The target is a thioredoxin domain-containing protein.

Target sequence: MKNLSIALLLVLFAFTAKSQSADERGYIVKVGDQAPDNFELVLANGQKTSLKQLRGKVVILQFTASWCSVCRTEMPHLESDVWKAYQNKNVVLIGVDRDEPLAKVQKFHEDMKITYPLALDPGADIFGLFADKKSGVTRNVVIDQNGKIAYLTRLYDTNEFNQMLKAIDGLVKNPVAASE

Starting nanobody (VHH), numbered sequentially along the chain: EVQLVESGGGLVQAGGSLRLFCAASGFTFSDSAMAWLRQAPGKRREWVAYIVPFGIASYADSVRDRFTISRDNAKNTVSLQMNSLKPEDTAIYFCAAIEKPNLGKELKIEDLDHWGQGTQVTVSS

Predicted complex (target, then binder):
Amino acid sequence: MKNLSIALLLVLFAFTAKSQSADERGYIVKVGDQAPDNFELVLANGQKTSLKQLRGKVVILQFTASWCSVCRTEMPHLESDVWKAYQNKNVVLIGVDRDEPLAKVQKFHEDMKITYPLALDPGADIFGLFADKKSGVTRNVVIDQNGKIAYLTRLYDTNEFNQMLKAIDGLVKNPVAASE
Amino acid sequence: EVQLVESGGGLVQAGGSLRLFCAASGFTFSDSAMAWLRQAPGKRREWVAYIVPFGIASYADSVRDRFTISRDNAKNTVSLQMNSLKPEDTAIYFCAAIEKPNLGKELKIEDLDHWGQGTQVTVSS
């Protein structure tokens, strides 16, 4: 009859363990978390938005940088299979460019021949809300219509990329109602 | 054939409000950036506002707190709500479009693919 007390202690430790440490892929967030949203997305095209303003839409944040060769391999697929494929379906793709000045981000956008927006991330302050700043870019964070993280990718693995597409498609076909 | 047809222009007193509409056809509206520009007599066309496919808007400084651009992808329309109108707002207002906008850089007038015929807005003092 004493096993119940031990189980209760273990559950309490599991719930009180602060998840500020990164996981094995460098993420400090997990699927099911409310995405960090206390920041502005300053876009290289001169516009500004936020995750709060994008409630009701499926949002994909691509963490990238101009020097990232794996990102360069992935970005044409993000253009075709996410941005173009889900036009007019309440899906928004924004690349978050780690710690690069405006002119370099605009050059990167031009070189990659993409049409989705890139956002500035001075000091990697946005990146650091999602992943350990000592870890690398090449990440996608899928955020549902209510601002919750639905899927995470690391690097460009085609199986994981395809699972991300399925997660996006599921959210488009079965939208999660946005909370006020 | 691509068509952009403006409506809702007219005469209004200073301090009044007016709502412009633009009906679009002949292209995939939901993929486009839509814009309002204006041209006063003897002046160059200037940006008023534009709105990207996912609904984020940009405004000229002179109208930022008074005008609101919005789009209805189901009806293929873009509208411009104009509040607190001033005599300086008197112009021909043009609907314009970019079918496949590049959202990595600031949109320029030279990038606009299609133009409407314009609708006159006159603000009397």
């Amino acid at each position: 009859m004493k096993n119940l007390s031990i189980a209760l202690l273990l559950v309490l430790f599991a719930f009180t363990a602060k998840s500020q440490s990164a996981d094995e892929r460098g993420y400090i967030v997990k699927v099911g978390d409310q995405a960090p949203d206390n920041f502005e997305l300053v876009l290289a095209n001169g516009q500004k938005t936020s995750l709060k303003q994008l409630r009701g839409k499926v949002v994909i944040l691509q963490f990238t940088a101009s020097w990232c060769s794996v990102c360069r391999t992935e970005m044409p697929h993000l253009e075709s299979d996410v941005w173009k494929a889900y036009q007019n379906k309440n899906v928004v793709l924004i690349g978050v460019d780690r710690d690069e000045p405006l002119a370099k981000v605009q050059k990167f956008h031009e070189d990659m021949k993409i049409t989705y927006p890139l956002a500035l991330d001075p000091g990697a302050d946005i990146f650091g809300l999602f992943a350990d700043k000592k870890s690398g870019v090449t990440r996608n964070v899928v955020i549902d219509q209510n601002g919750k993280i639905a899927y995470l990718t690391r690097l460009y693995d085609t199986n994981e990329f395809n699972q991300m597409l399925k997660a996006i498609d599921g959210l488009v076909k079965n939208p999660v109602a946005a909370s006020e | 054939e691509v068509q952009l047809v403006e409506s809702g222009g007219g005469l209004v007193q200073a301090g009044g409000s007016l709502r412009l509409f633009c009906a679009a056809s002949g292209f995939t509206f939901s993929d486009s950036a839509m814009a309002w520009l204006r041209q006063a007599p003897g002046k160059r066309r200037e940006w008023v506002a534009y709105i990207v496919p996912f609904g984020i808007a940009s405004y000229a400084d002179s109208v930022r707190d008074r005008f609101t651009i919005s789009r209805d992808n189901a009806k293929n329309t873009v509208s411009l709500q104009m509040n607190s109108l001033k005599p300086e707002d008197t112009a021909i207002y043009f609907c314009a479009a970019i079918e496949k906008p590049n959202l990595g850089k600031e949109l320029k007038i030279e990038d606009l693919d299609h133009w409407g015929q314009g609708t006159q807005v006159t603000v009397s003092s």

All structures and outcomes here come from prediction, and none has been checked by experiment.

## Design 1: Y50F

The swap Y50F removes a hydroxyl in the binder's CDR2. The starting design has no reliable placement on the target, so Y50's contacts are unknown. The modelled interaction gets much stronger, making this the best design so far. F50 rests against target Q47, where a plain ring may fit more easily than one carrying a polar tip.

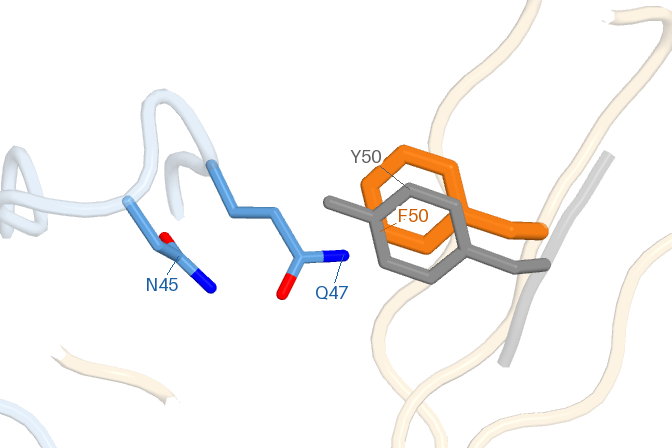
Y50F near target N45 and Q47, with the old side chain gray, the new one orange and target residues blue. Only one of the repeated predictions is pictured each time, with dashes for its possible hydrogen bonds; some don't hold up in repeat predictions, and the text doesn't count them.

## Design 2: I56Q

I56Q replaces a CDR2 isoleucine that lies against target Q47 and T49 and hydrogen-bonds to Q47 through its backbone. The result is a far weaker modelled interaction, so I56 stays. The variant has no dependable pose. Glutamine could make the same backbone bond, which suggests that isoleucine's nonpolar packing is what matters.

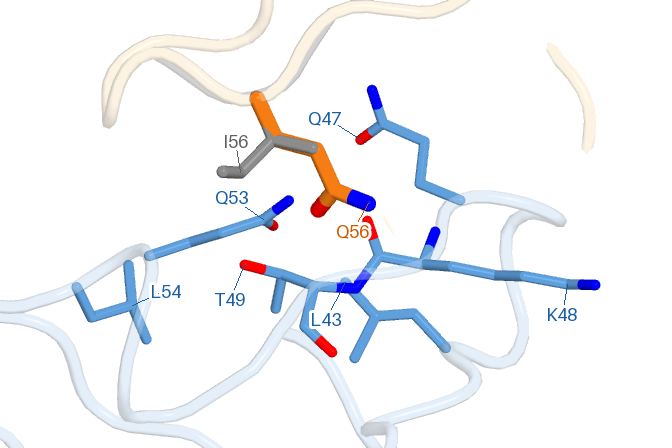
I56Q, overlaid on the earlier pose, near target L43, Q47, K48 and T49.

## Design 3: L107F

In CDR3, L107F enlarges a residue with no consistent target contact. The modelled interaction strengthens, and the swap is carried forward. F107 makes no lasting contact either, so the interface does not explain the gain; an effect on loop shape is possible.

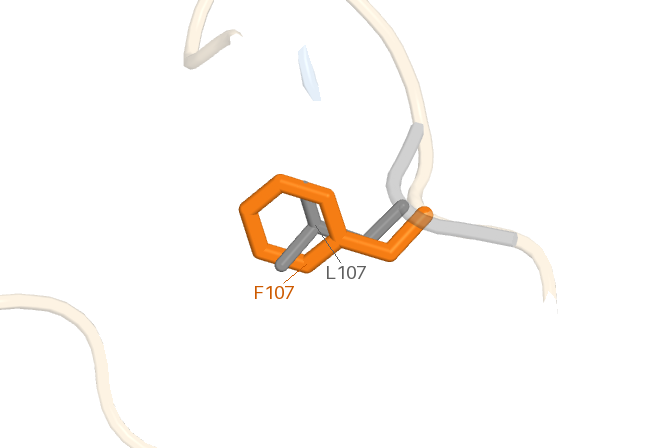
L107F, with no target residue close enough to draw.

## Design 4: F54Q

Binder F54, in CDR2, sits against target W83, V92 and P117. With F54Q, the modelled interaction gets weaker, and the swap is dropped. Q54 touches target W83 and Q87, and the binder shifts. Among other changes, its I56 reaches target V92 but loses the backbone bond to Q47. A long polar side chain may sit poorly on this largely nonpolar patch.

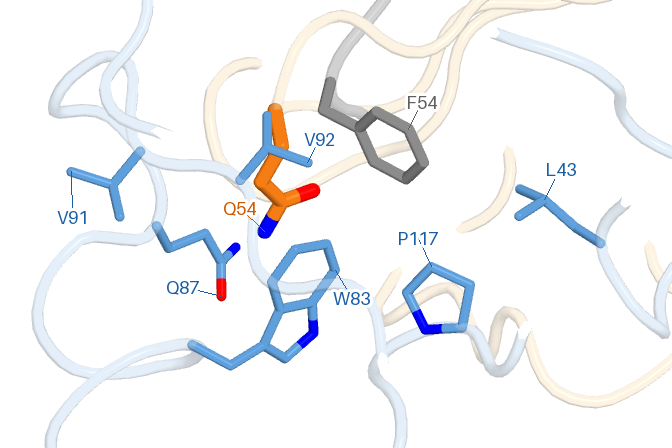
F54Q beside target W83, Q87, V92 and P117.

## Design 5: N102D

N102D puts a negative charge on a CDR3 residue that only grazes target H109. This weakens the modelled interaction sharply, and N102 is retained. No trustworthy pose remains. So light a contact does not explain the loss, though the charge may be unwelcome here or may disturb the loop.

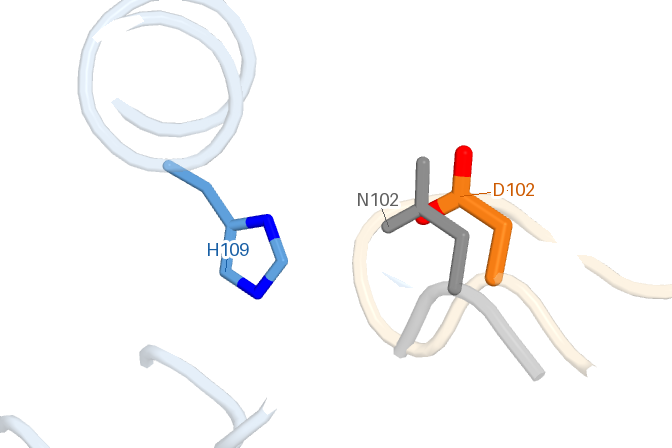
N102D next to target H109.

## Design 6: F54L and S58Q

Two CDR2 swaps come together: F54L, at the ring touching target W83, V92 and P117, and S58Q, at a serine hydrogen-bonded to target Q47. The modelled interaction is much weaker, and neither is kept. The binder cannot be placed with confidence. Glutamine may be too long to reproduce serine's bond, but the two effects cannot be separated.

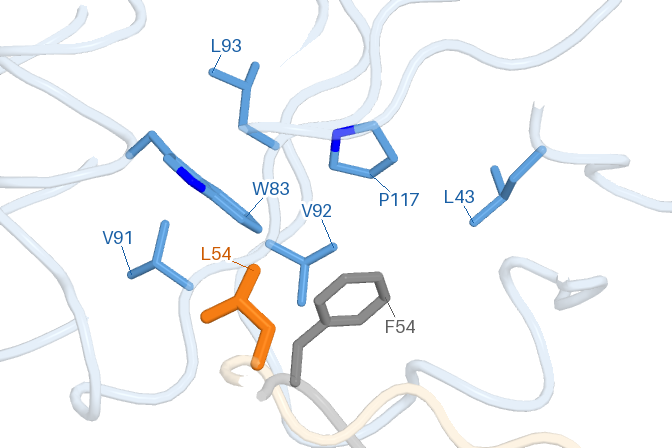
F54L among target L43, W83, V92 and P117.

## Design 7: I56T

I56T keeps the branching of the CDR2 isoleucine that meets target Q47 and T49, but makes it smaller and more polar. A large drop in modelled strength follows, leaving I56 in place. The variant finds no clear docking position. Branching alone seems insufficient, and the site probably needs isoleucine's nonpolar surface too.

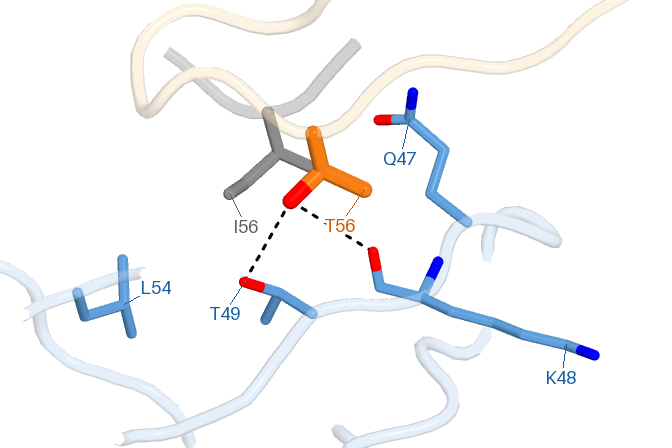
I56T near target Q47, K48, T49 and L54.

## Design 8: G104T

Binder G104, in CDR3, brushes target A44, N45, Q106 and H109, and G104T gives it a side chain. The modelled interaction weakens, so glycine stays. T104 leans on target H109 and forms a backbone hydrogen bond to target Q106, while binder E106 gains a backbone bond with target N45. However, binder S30, F54 and L103 lose their packing against target N88, V92 and P117, respectively, which may outweigh the new bonds.

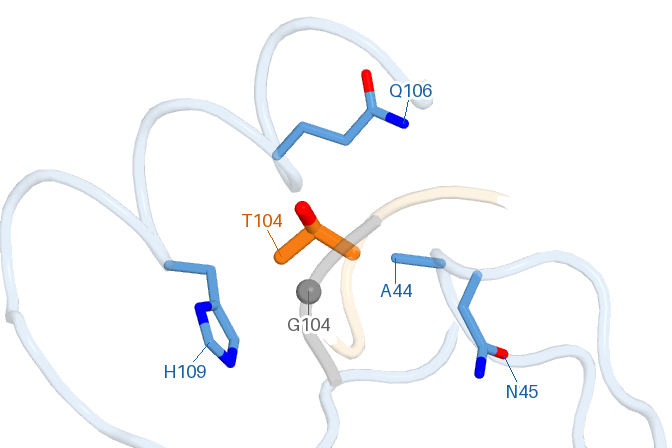
G104T with target A44, N45, Q106 and H109.

## Design 9: F54G

F54G removes the CDR2 ring that lies against target W83, V92 and P117. The modelled interaction gets stronger, and this becomes the best design so far. G54 only skims the target, but contacts appear elsewhere: binder D31 forms a salt bridge with target K84, binder I56 reaches target L43, and the binder's G104 backbone bonds to target Q106. Less bulk, or a more flexible turn, may let the binder seat better.

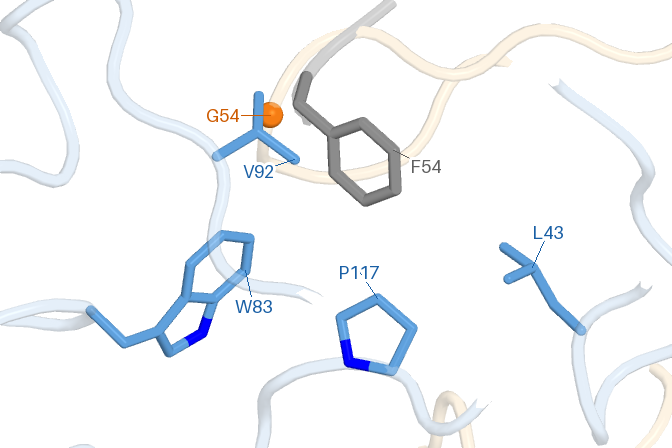
F54G beside target L43, W83, V92 and P117.

## Design 10: F50Y

F50Y returns the hydroxyl to the CDR2 ring resting on target Q47. The modelled interaction comes out weaker, and F50 stays. Y50 still meets Q47, so the contacts give no explanation. The direction agrees with design 1, perhaps because the hydroxyl gives up water without finding a good partner.

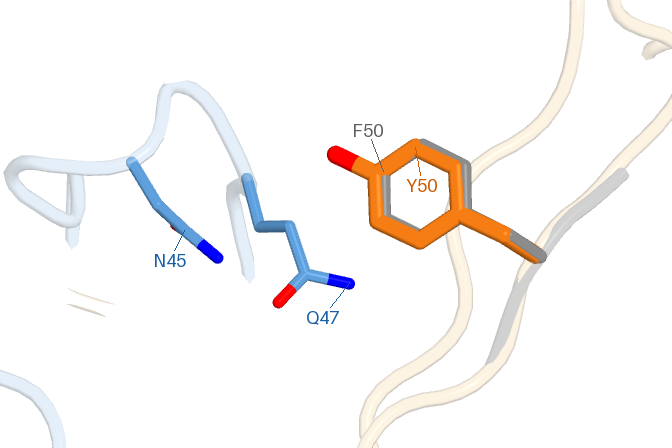
F50Y near target N45 and Q47.

## Design 11: L103G

In CDR3, L103G strips away a side chain that presses on target P117. The modelled interaction becomes far weaker, and leucine is retained. G103 makes only glancing contact with target N45 and H109. Lost nonpolar packing is the likely cause, possibly along with a looser loop.

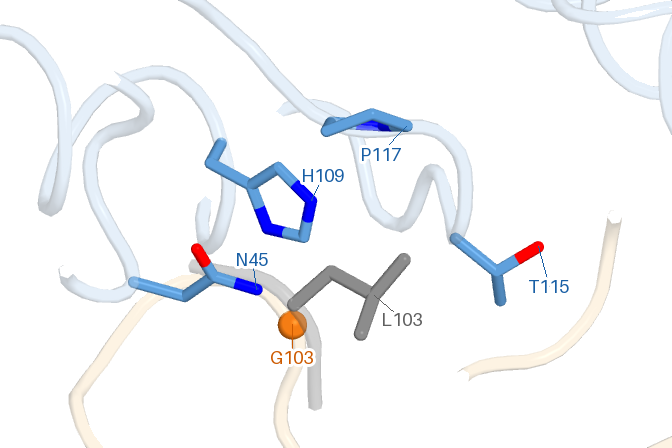
L103G with target N45, H109, T115 and P117.

## Design 12: S30G and E106K

S30G trims a CDR1 serine that lightly touches target Q87 and N88, while E106K reverses the charge of a CDR3 residue grazing target N45. Together they strengthen the modelled interaction, and both are carried forward. The G30 backbone hydrogen-bonds to target Q87, and binder framework residue N73 settles against target N88. K106 only brushes target A44 and N45. The new contacts may account for the gain, but neither swap can be credited alone.

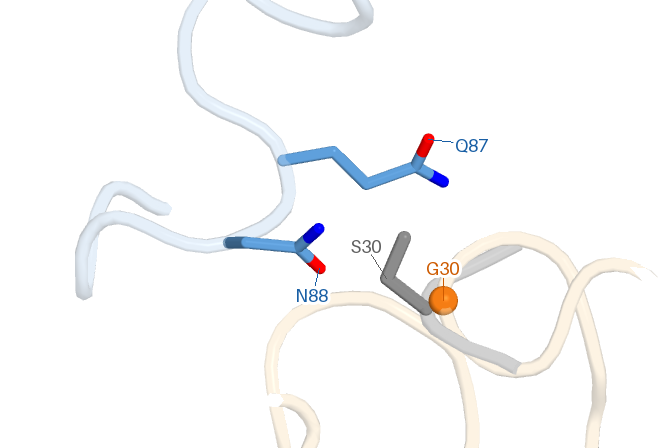
S30G beside target Q87 and N88.

## Design 13: V52I

V52I adds a carbon to a CDR2 valine in contact with target Q47. The modelled interaction is essentially unchanged, so the best design so far keeps valine. I52 lies against the same glutamine, and its extra bulk seems tolerated without adding anything.

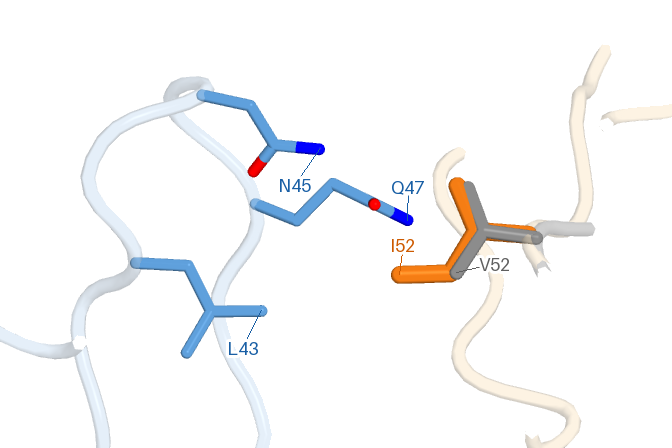
V52I near target L43, N45 and Q47.

## Design 14: I56F and L103G

I56F puts a ring where CDR2 meets target L43, Q47 and T49, and L103G removes the CDR3 side chain on target P117. The pair greatly weakens the modelled interaction and is discarded. No reliable pose emerges. L103G alone already causes a large loss, so this says little about phenylalanine at binder position 56.

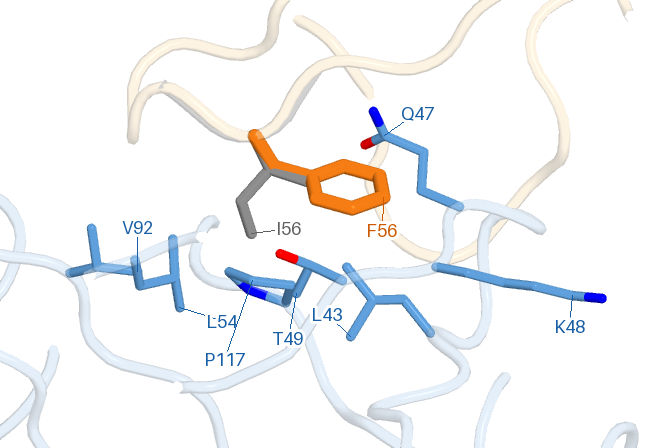
I56F, overlaid on the earlier pose, near target L43, Q47, T49 and V92.

## Design 15: G30K and V52Y

G30K adds a long, charged side chain to the CDR1 glycine whose backbone bonds to target Q87. V52Y enlarges the CDR2 valine against target Q47. The modelled interaction is far weaker, and both swaps are dropped. The binder's placement becomes uncertain. Lysine could restrict the backbone and tyrosine could crowd Q47, but either or both may be responsible.

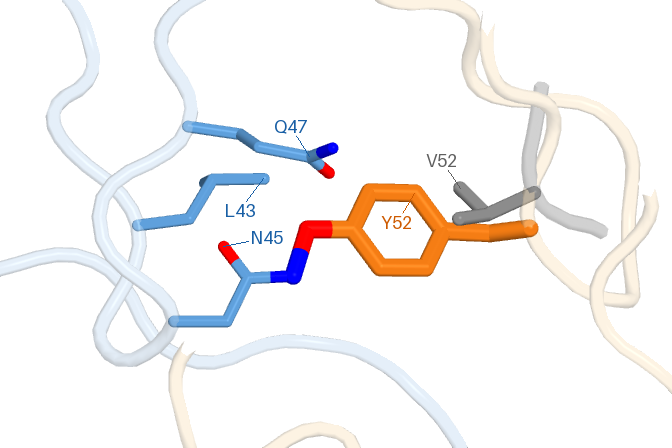
V52Y near target L43, N45 and Q47.

## Design 16: A57G and S58G

In CDR2, A57 skims target Q47 and K48, and S58 hydrogen-bonds to Q47. Making both A57G and S58G leaves the modelled interaction weaker, so neither is kept. The glycines only graze Q47. The missing serine bond or a floppier backbone could explain the loss.

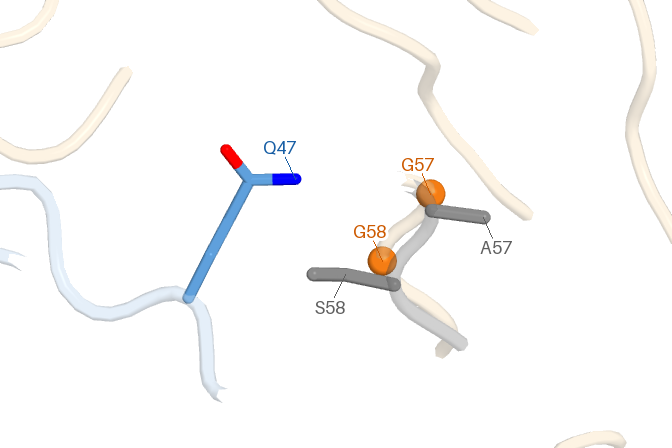
A57G and S58G beside target Q47.

## Design 17: S58Q and L103N

S58Q lengthens the CDR2 residue bonded to target Q47, and L103N makes the CDR3 contact with target P117 polar. The modelled interaction gets much weaker, and the best design so far stands. Q58 touches Q47 without the hydrogen bond. N103 still meets P117 and bonds to target N45 and the T115 backbone, but binder G30 loses its bond to target Q87 and binder D31 its salt bridge with target K84. The local gains seem to come at CDR1's expense, though each swap's share is unknown.

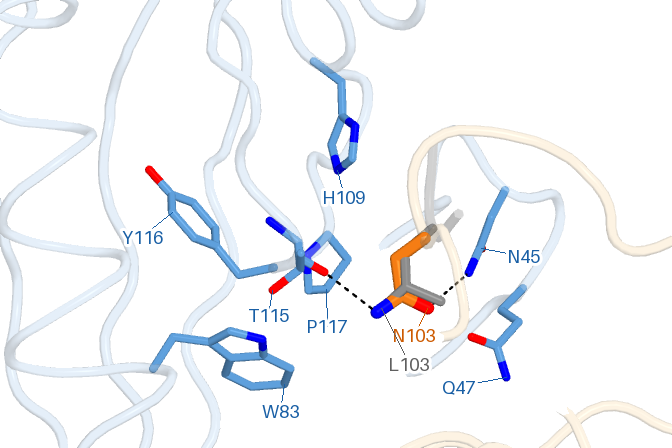
L103N among target N45, T115, Y116 and P117.

## Design 18: L103F

L103F places an aromatic ring where the CDR3 leucine meets target P117. The modelled interaction weakens greatly, so L103 stays. F103 spreads across target W83, T115, Y116 and P117, while binder P53 loses its packing against W83. The larger ring may push CDR2 out of place, so broader contact at one residue need not help the whole interface.

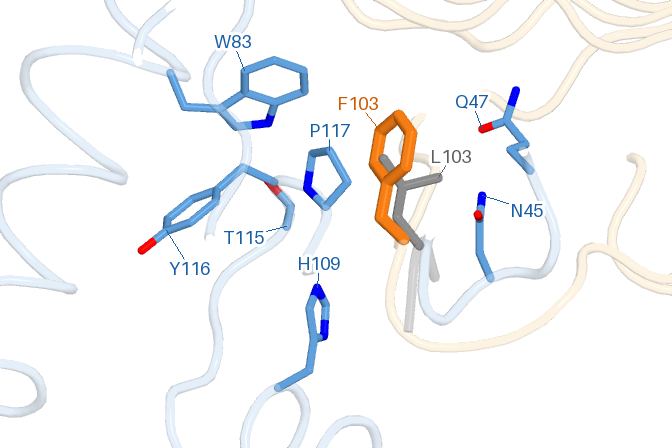
L103F among target W83, T115, Y116 and P117.

## The overall best and what the target favors

Design 12 is the best overall, with a far stronger modelled interaction than the start and a confidently predicted interface. It carries S30G, Y50F, F54G, E106K and L107F.

Final sequence: EVQLVESGGGLVQAGGSLRLFCAASGFTFGDSAMAWLRQAPGKRREWVAFIVPGGIASYADSVRDRFTISRDNAKNTVSLQMNSLKPEDTAIYFCAAIEKPNLGKKFKIEDLDHWGQGTQVTVSS

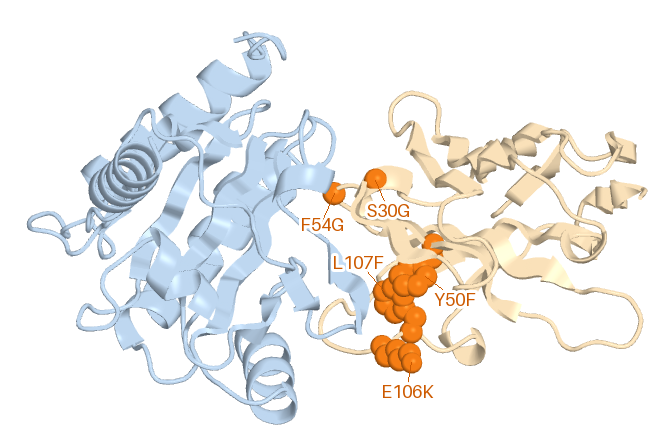
The whole final complex, with the target pale blue, the binder pale orange and side chains that differ from the start as orange spheres.

The predictions favor a CDR2 that gathers around target Q47: phenylalanine over tyrosine at binder position 50, valine or isoleucine at 52, and isoleucine at 56, which also reaches target L43 and T49. A hydrogen-bonding serine at 58 looks useful, although it is only changed in paired swaps. Glycine fares best among the residues tried at 54, next to the contact between binder P53 and target W83.

In CDR3, they favor a medium-sized nonpolar leucine at 103 against target P117, neutral asparagine at 102, and glycine at 104, whose backbone bonds to target Q106. Binder F107 helps without a steady contact. Elsewhere the modelled interface is largely polar: binder G30 and D31 bond to target Q87, D31 pairs with target K84, and binder N73 bonds to target N88.

On the binder, the predictions argue against polar side chains at 56, glutamine at 54, aspartate at 102, threonine at 104, and either glycine or phenylalanine at 103. They also disfavor swaps that add local contacts while displacing the packing and bonds that the rest of the interface appears to rely on.